Side chains at an antibody interface with a RelE/ParE family toxin

A phenylalanine on a strand near the N-terminus marks an otherwise largely helical site on our target, a RelE/ParE family toxin from a Flavobacteriaceae type II toxin-antitoxin system. The binder is an antibody Fv. Nothing here has been made or assayed: structures and binding effects alike are predictions.

Target sequence: MSFLMKFSNESKLDLIEANTYYLAVSQELSAKFKLDVSETIDRITMNPEHFLKRYRHIKIVFTKVFPFGVHYLVEGDTVFIQRIMHQKRLYQ

Starting Fv: VH: QVQLQESGPGLVKPSQTLSLTCSFSGFSLSTSPAAIGWIRQPSGKGLEWLAHINLGDDKNYNPSLKSRLTISKDTSKNQVSLKITSVTAADTAVYFCARELFWRDAFDSWGQGTLVTVSS VL: DIQMTQSTSSLSASVGDRVTITCRASQSISGALNWYQQKPGKAVKLLIYWASYLYSGVPSRFSGSGSGTDYTLTISSLQQEDFATYFCQQRFSGPPTFGQGTKLEIK

A model of the two together, with the target as the first chain:
């Protein structure tokens, strides 16, 4: 089963902002960050309901190498990416 | 679901401007961190990236062709256009548009291509 | 600009063969390498992204490997429908650039 993907405006900006930060360090770091996000999104889309459901059906899956949480919800056949937030922002 | 379709003039005379349009459906540049890119392929040859444009109107061009290329978008119509000025026979090719996903850095959906021939 | 070289322009094999297609970058691209399949009259298909990740819906007989400047696409057991031209493409820096293509012909 293939899930549709939609990104909130906030999550698109989150992704661009994070990549801009890593790109300023190096092309290689930007590339590794994008790969980590890509793998995380793949894990979500393979089994979106696998992860623990939170209030309003929001779930959070973390990237493996970089310190980011991908916040999403599922409705029907669509995964809605809500935020891609640095772990430190979760505690502020 | 995701579909892209190129349209163009088929035949263009040397020195004229080639105009191409990519119409797409199944996604929107406003709802995905994606770009639309243009890639061409001369007969029997490899693929050459020309340009792309994303949701933020960031535009990038192949440096060897930059002076002749203009990319633009119409988000309300889900269309992206490319213009190539001062064409020569070297611009004869099949022209593709394709979606590039920001988080994958890959062209995951392509149109079928449109042939443009530059001939007197 | 990063130049991508596919040293073999054409390759012949039989159904069931293991086939390897190579691609070399003019500088390290840190795994930012994609593979595409092109068949006459059909849209180009993404097969592999980030050197080794299989795109959704692509048969598992396709795999990619490599690092630095040297990358390979492998078809573990060639099928009749795998007759096509295969392109590598880097997306590490500068304009995206493609190899010249390797045409896979079935004997």
């Amino acid at each position: 089963m293939s899930f549709l993907m939609k990104f909130s405006n906030e999550s698109k900006l989150d992704l661009i902002e994070a990549n801009t930060y890593y790109l300023a360090v190096s092309q290689e770091l930007s590339a590794k960050f994008k790969l980590d996000v890509s793998e995380t999104i793949d894990r979500i889309t393979m089994n979106p309901e696998h992860f623990l459901k939170r209030y309003r059906h929001i779930k959070i899956v973390f990237t493996k190498v970089f310190p980011f949480g991908v916040h999403y919800l599922v409705e029907g056949d669509t995964v809605f990416i809500q935020r891609i937030m640095h772990q430190k922002r979760l505690y502020q | 679901q995701v579909q892209l379709q190129e349209s163009g003039p088929g035949l263009v005379k040397p020195s004229q401007t080639l105009s191409l349009t990519c119409s797409f459906s199944g996604f929107s540049l406003s709802t995905s961190p994606a770009a639309i890119g243009w890639i061409r392929q001369p007969s029997g040859k490899g693929l050459e990236w020309l340009a792309h444009i994303n949701l933020g109107d960031d535009k990038n061009y192949n440096p060897s062709l930059k002076s002749r290329l203009t990319i633009s978008k119409d988000t309300s119509k889900n269309q992206v256009s490319l213009k190539i000025t001062s064409v020569t026979a070297a611009d004869t090719a099949v022209y593709f548009c394709a979606r590039e996903l920001f988080w994958r850095d890959a062209f995951d959906s392509w149109g079928q291509g449109t042939l443009v021939t530059v001939s007197s | 600009d990063i130049q991508m070289t596919q040293s073999t322009s054409s390759l012949s094999a039989s159904v069931g063969d293991r086939v390897t297609i190579t691609c070399r970058a003019s500088q390290s691209i840190s795994g930012a390498l994609n593979w595409y399949q092109q068949k006459p009259g059909k849209a180009v298909k993404l097969l592999i992204y980030w050197a080794s990740y299989l795109y959704s819906g692509v048969p598992s007989r396709f795999s990619g490997s490599g690092s630095g400047t040297d990358y390979t696409l492998t078809i573990s057991s060639l099928q009749q429908e795998d007759f096509a031209t295969y392109f590598c493409q880097q997306r590490f820096s500068g304009p995206p650039t493609f190899g010249q293509g390797t045409k896979l012909e079935i004997k």

Numbering runs sequentially along each chain. Binder residues are marked VH or VL, and unmarked three-letter names belong to the target. Each mutant is compared with the parent sequence, the best design so far.

Mutant 1. VH I36V + VL Y53R changes a CDR-H1 isoleucine lacking steady target contact and a CDR-L2 tyrosine that rests against Leu35 and Glu39, hydrogen-bonding to the latter. Carrying both, the binder is predicted to bind far worse than the parent sequence. No reliable pose emerges; lost ring packing may contribute.

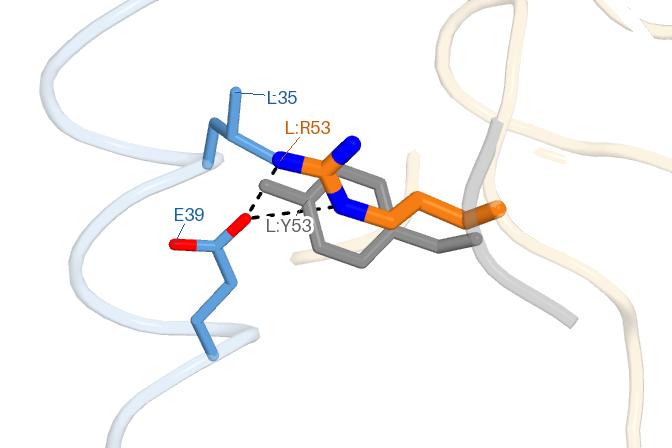
VL Y53R near target Leu35 and Glu39, with the old side chain gray, the new orange and the target blue. The close-ups each come from a single predicted structure, whose polar contacts are dashed; some don't hold up in repeat predictions, and the text doesn't count them.

Mutant 2. VL Y53F removes only the hydroxyl from that tyrosine beside Glu39. The substitution reduces predicted affinity. The pose is uncertain, but since the ring remains, the hydrogen bond probably matters.

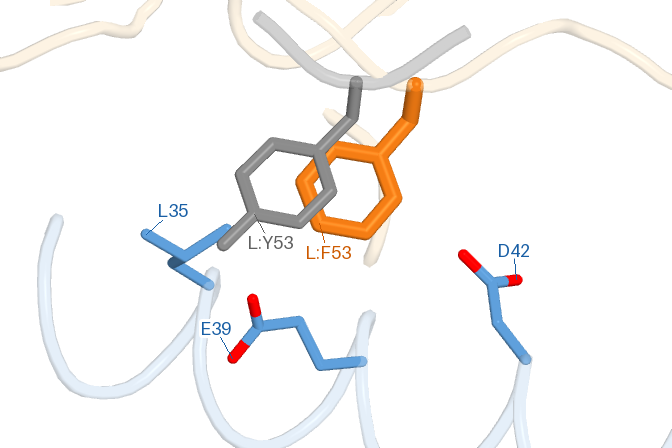
VL Y53F with target Leu35, Glu39 and Asp42.

Mutant 3. VH P33W + VH W103Q + VL W50Y replaces three packing residues. The CDR-H1 proline touches Phe7, Lys12 and Leu15; the CDR-H3 tryptophan, Phe7, Ser38 and Ile41; the CDR-L2 tryptophan, Ala31, Lys34 and Leu35. The predicted outcome for target engagement is a large loss. No dependable structure results, and blame cannot be apportioned.

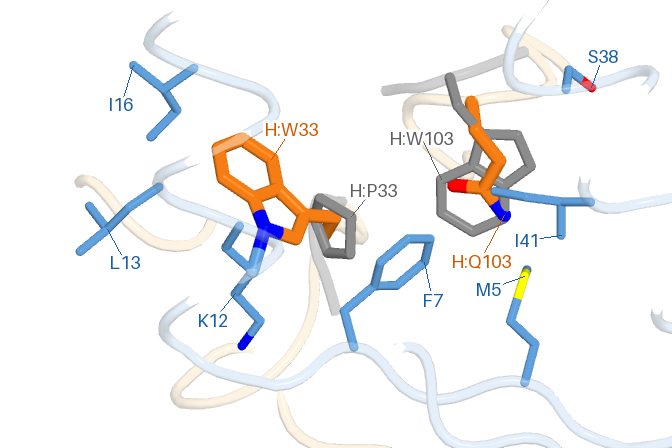
VH P33W + VH W103Q among target Phe7, Lys12, Ser38 and Ile41.

Mutant 4. VH W103T alters only the tryptophan against Phe7, Ser38 and Ile41. Affinity is estimated to be far lower than that of the parent sequence. The complex is unresolved, but threonine seems too small to cover this largely nonpolar patch.

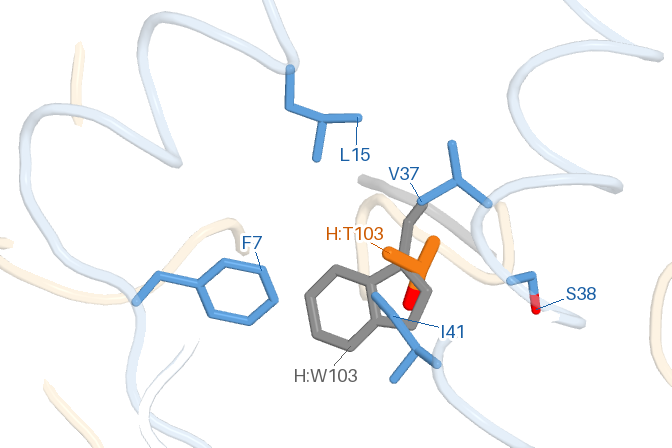
VH W103T overlaid on the parent pose, with target Phe7, Ser38 and Ile41.

Mutant 5. VH W103F + VL F92V shrinks the same tryptophan and a CDR-L3 phenylalanine lying along Gln27, Glu28 and Ala31. The modelled interaction loses much of its strength. New contacts cannot be assigned, though hydrophobicity with less bulk appears insufficient at one or both positions.

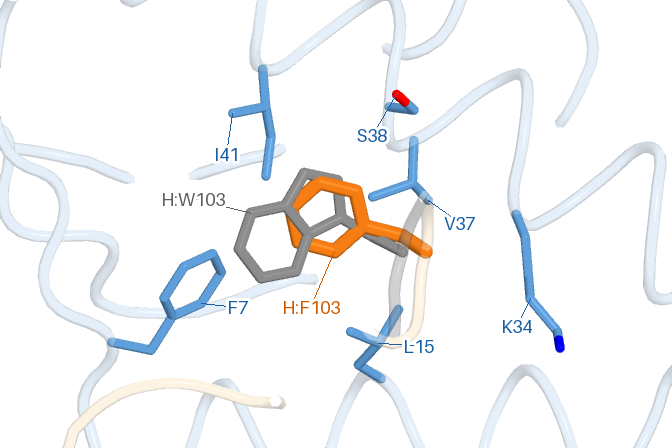
VH W103F near target Phe7, Val37, Ser38 and Ile41.

Mutant 6. VH S30G + VH S32D + VH D105I replaces, respectively, a serine whose backbone hydrogen-bonds to Lys12, another that grazes it, and a CDR-H3 aspartate salt-bridged to Lys34. With these mutations, the binder is expected to bind far worse. Its placement is uncertain; isoleucine's inability to pair with lysine is one plausible cause.

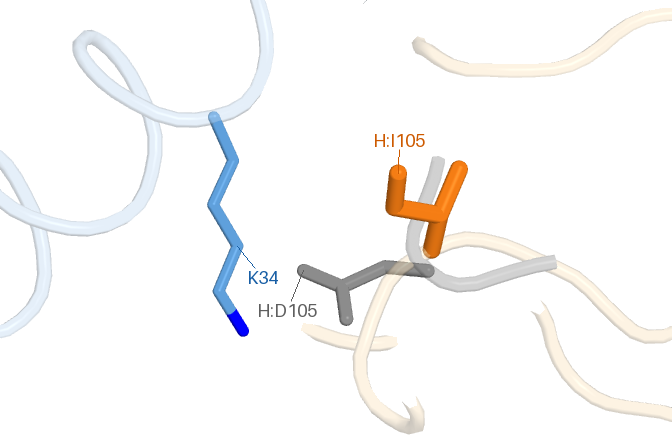
VH D105I overlaid on the parent pose beside target Lys34.

Mutant 7. VL Y53G deletes the side chain contacting Leu35 and Glu39. The substitution sharply reduces computed affinity. No pose is trustworthy, but a loss exceeding that of VL Y53F suggests the ring contributes alongside the hydroxyl.

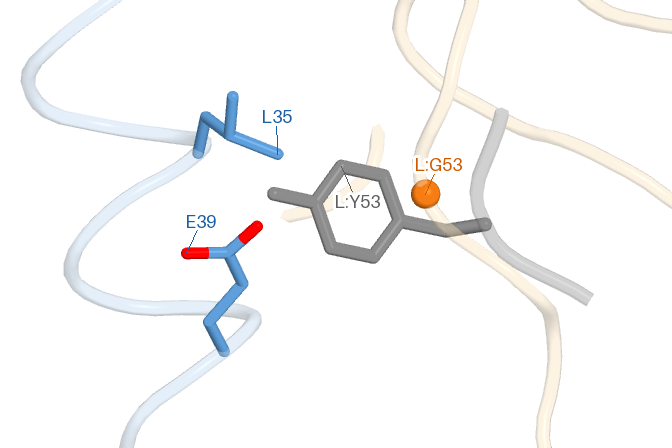
VL Y53G with target Leu35 and Glu39.

Mutant 8. VH S30V + VH P33T + VL Y49L changes the serine bonded to Lys12, the proline against Phe7, Lys12 and Leu15, and a framework tyrosine hydrogen-bonded to Asp42. The predicted result is a large loss of engagement. The geometry is unsettled; a looser loop or the missing tyrosine hydroxyl could be responsible.

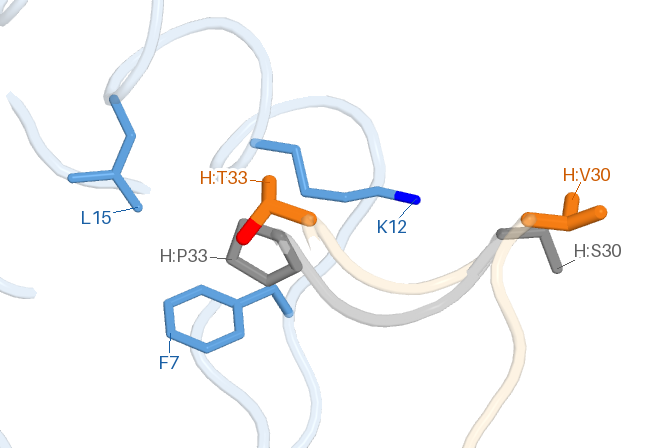
VH S30V + VH P33T near target Phe7, Lys12 and Leu15.

Mutant 9. VH L55V + VL Y53F shortens a CDR-H2 leucine that brushes Lys12 and again removes the hydroxyl bonded to Glu39. Estimated affinity falls far below that of the parent sequence. Contacts are uncertain, but VL Y53F alone costs less, implying that valine adds a penalty.

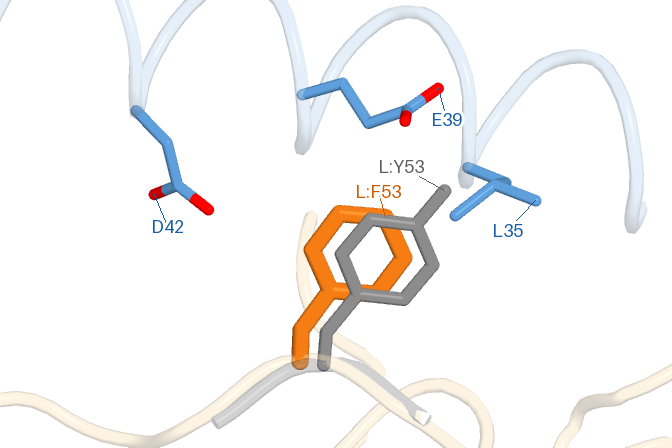
VL Y53F beside target Leu35, Glu39 and Asp42.

Mutant 10. VH W103D puts a carboxylate where tryptophan meets Phe7, Ser38 and Ile41. The predicted interaction weakens greatly. No convincing pose forms; like threonine, aspartate probably leaves the patch uncovered, and its charge is costly to bury.

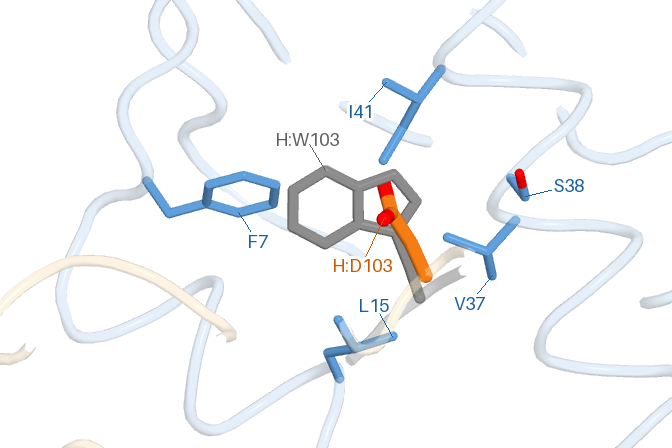
VH W103D overlaid on the parent pose, with target Phe7, Leu15 and Ile41.

Mutant 11. VH N54D adds charge at a CDR-H2 position with no persistent target contact. Carrying it, the binder is predicted to bind worse. The pose is unreliable, and direct contacts do not explain the loss.

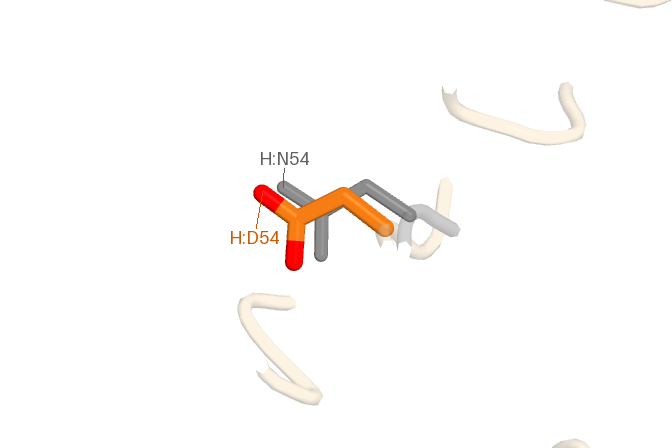
VH N54D, with no target residue close enough to draw.

Mutant 12. VH S30D + VH T31V changes CDR-H1 residues whose backbones hydrogen-bond to Lys12 and Phe7, respectively. The computed effect on engagement is a loss. The binder cannot be placed reliably; since the original bonds use the main chain, altered loop shape is a possible cause.

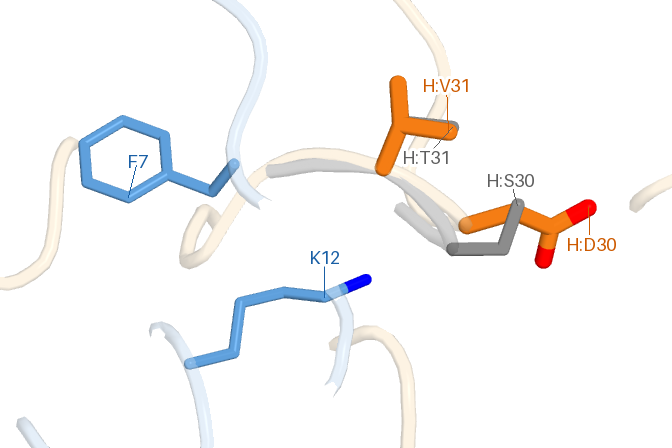
VH S30D + VH T31V near target Phe7 and Lys12.

Mutant 13. VH T31W + VH R104Y replaces the threonine paired with Phe7's backbone and the CDR-H3 arginine salt-bridged to Asp42. Affinity is estimated to be higher, and this becomes the parent sequence. VH Trp31 keeps the backbone bond and lies against Lys6, while VH Tyr104 only skims Ser38. VH Leu55 now packs against Lys12, and the backbones of VH Leu29 and VH Phe102 bond to Lys12 and Lys34, respectively. VH Pro33 loses its Lys12 contact, and VL Tyr49 and VL Tyr53 their hydrogen bonds. Added strand packing may outweigh these losses, though neither mutation is isolated.

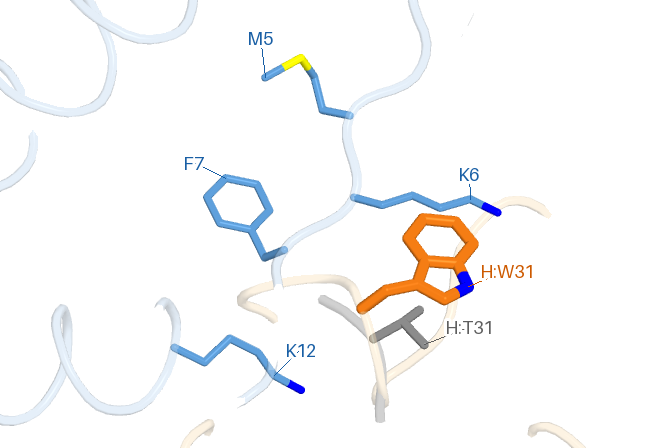
VH T31W with target Met5, Lys6, Phe7 and Lys12.

Mutant 14. VH L55F + VH Y104R + VL G31V enlarges the leucine now against Lys12 and Ile16, reverts the tyrosine skimming Ser38, and replaces a CDR-L1 glycine without steady contact. The modelled interaction gains strength, and all three carry forward. VH Phe55 keeps both neighbours, VH Arg104 regains the Asp42 salt bridge, and VL Val31 grazes Leu35. VH Trp31 adds packing with Met5, and VH Pro33 with Lys12 and Leu15. VH Trp103 leaves Leu15, and VH Phe102 and VL Phe92 lose backbone bonds. The restored charge pair and broader ring may both help.

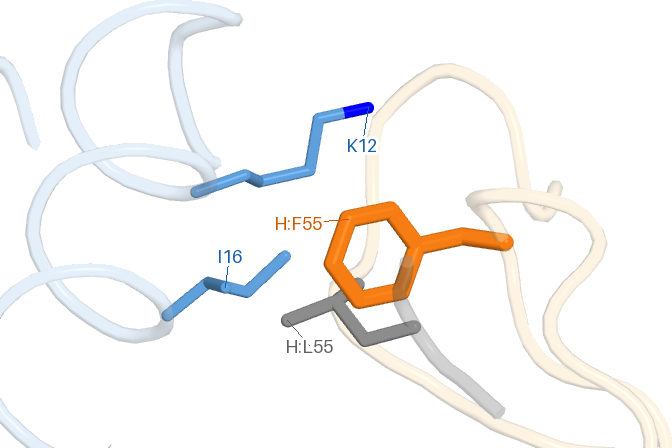
VH L55F near target Lys12 and Ile16, with the old binder overlaid on the new pose.

Mutant 15. VH P33W + VH R104Y replaces the proline against Phe7, Lys12 and Leu15 and the arginine paired with Asp42. With both, the binder is predicted to bind far worse. No credible pose emerges. Because mutant 13 tolerates VH Tyr104, crowding by tryptophan is the likelier, though unproven, cause.

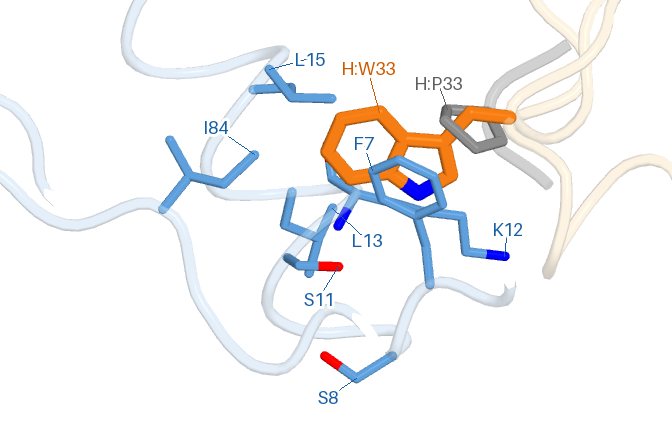
VH P33W overlaid on the parent pose, with target Phe7, Lys12 and Leu15.

Mutant 16. VH L29Y changes a CDR-H1 leucine in marginal contact with Lys12. The substitution enhances predicted affinity and is kept. VH Tyr29 hydrogen-bonds to Lys12 through its backbone, while VH Trp31 loses its Met5 contact. The ring may act indirectly, by positioning the loop.

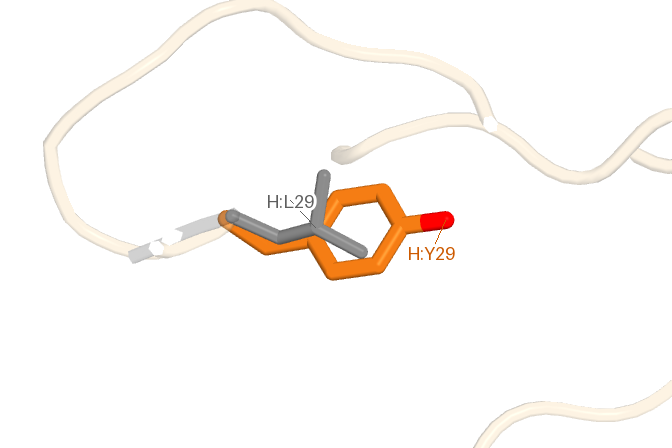
VH L29Y, with no target residue near enough to show.

Mutant 16 is the best design overall, with far better predicted binding than the start. It carries VH L29Y + VH T31W + VH L55F + VL G31V.

Final Fv: VH: QVQLQESGPGLVKPSQTLSLTCSFSGFSYSWSPAAIGWIRQPSGKGLEWLAHINFGDDKNYNPSLKSRLTISKDTSKNQVSLKITSVTAADTAVYFCARELFWRDAFDSWGQGTLVTVSS VL: DIQMTQSTSSLSASVGDRVTITCRASQSISVALNWYQQKPGKAVKLLIYWASYLYSGVPSRFSGSGSGTDYTLTISSLQQEDFATYFCQQRFSGPPTFGQGTKLEIK

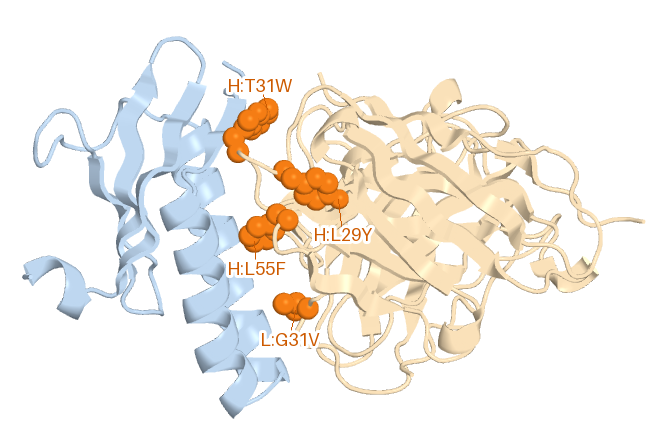
The final complex, with the target pale blue, the binder pale orange and side chains differing from the start as orange spheres.

What does this target want? Around its strand and first helix, the predictions favor CDR-H1 backbone bonds to Phe7 and Lys12, a compact VH Pro33, and aromatics: VH Tyr29 in the loop, VH Trp31 against Leu4 and Lys6, and VH Phe55 against Lys12 and Ile16. Of these side chains, only VH Tyr29 has support from a single mutation.

Centrally, they favor a large aromatic, VH Trp103, over Phe7, Val37, Ser38 and Ile41. VH Phe102, VL Trp50 and VL Phe92 extend the helix packing, and VL Tyr53 supplies both ring and hydroxyl at Leu35 and Glu39. In the final model, charged residues have partners: VH Asp105 meets Lys34, while VH Arg104 and VL Tyr49 meet Asp42.

The predictions argue against small polar replacements for VH Trp103, trimming VL Tyr53, and aspartate in place of VH Asn54. Less directly, they discourage enlarging VH Pro33 or putting a short side chain at VH position 55.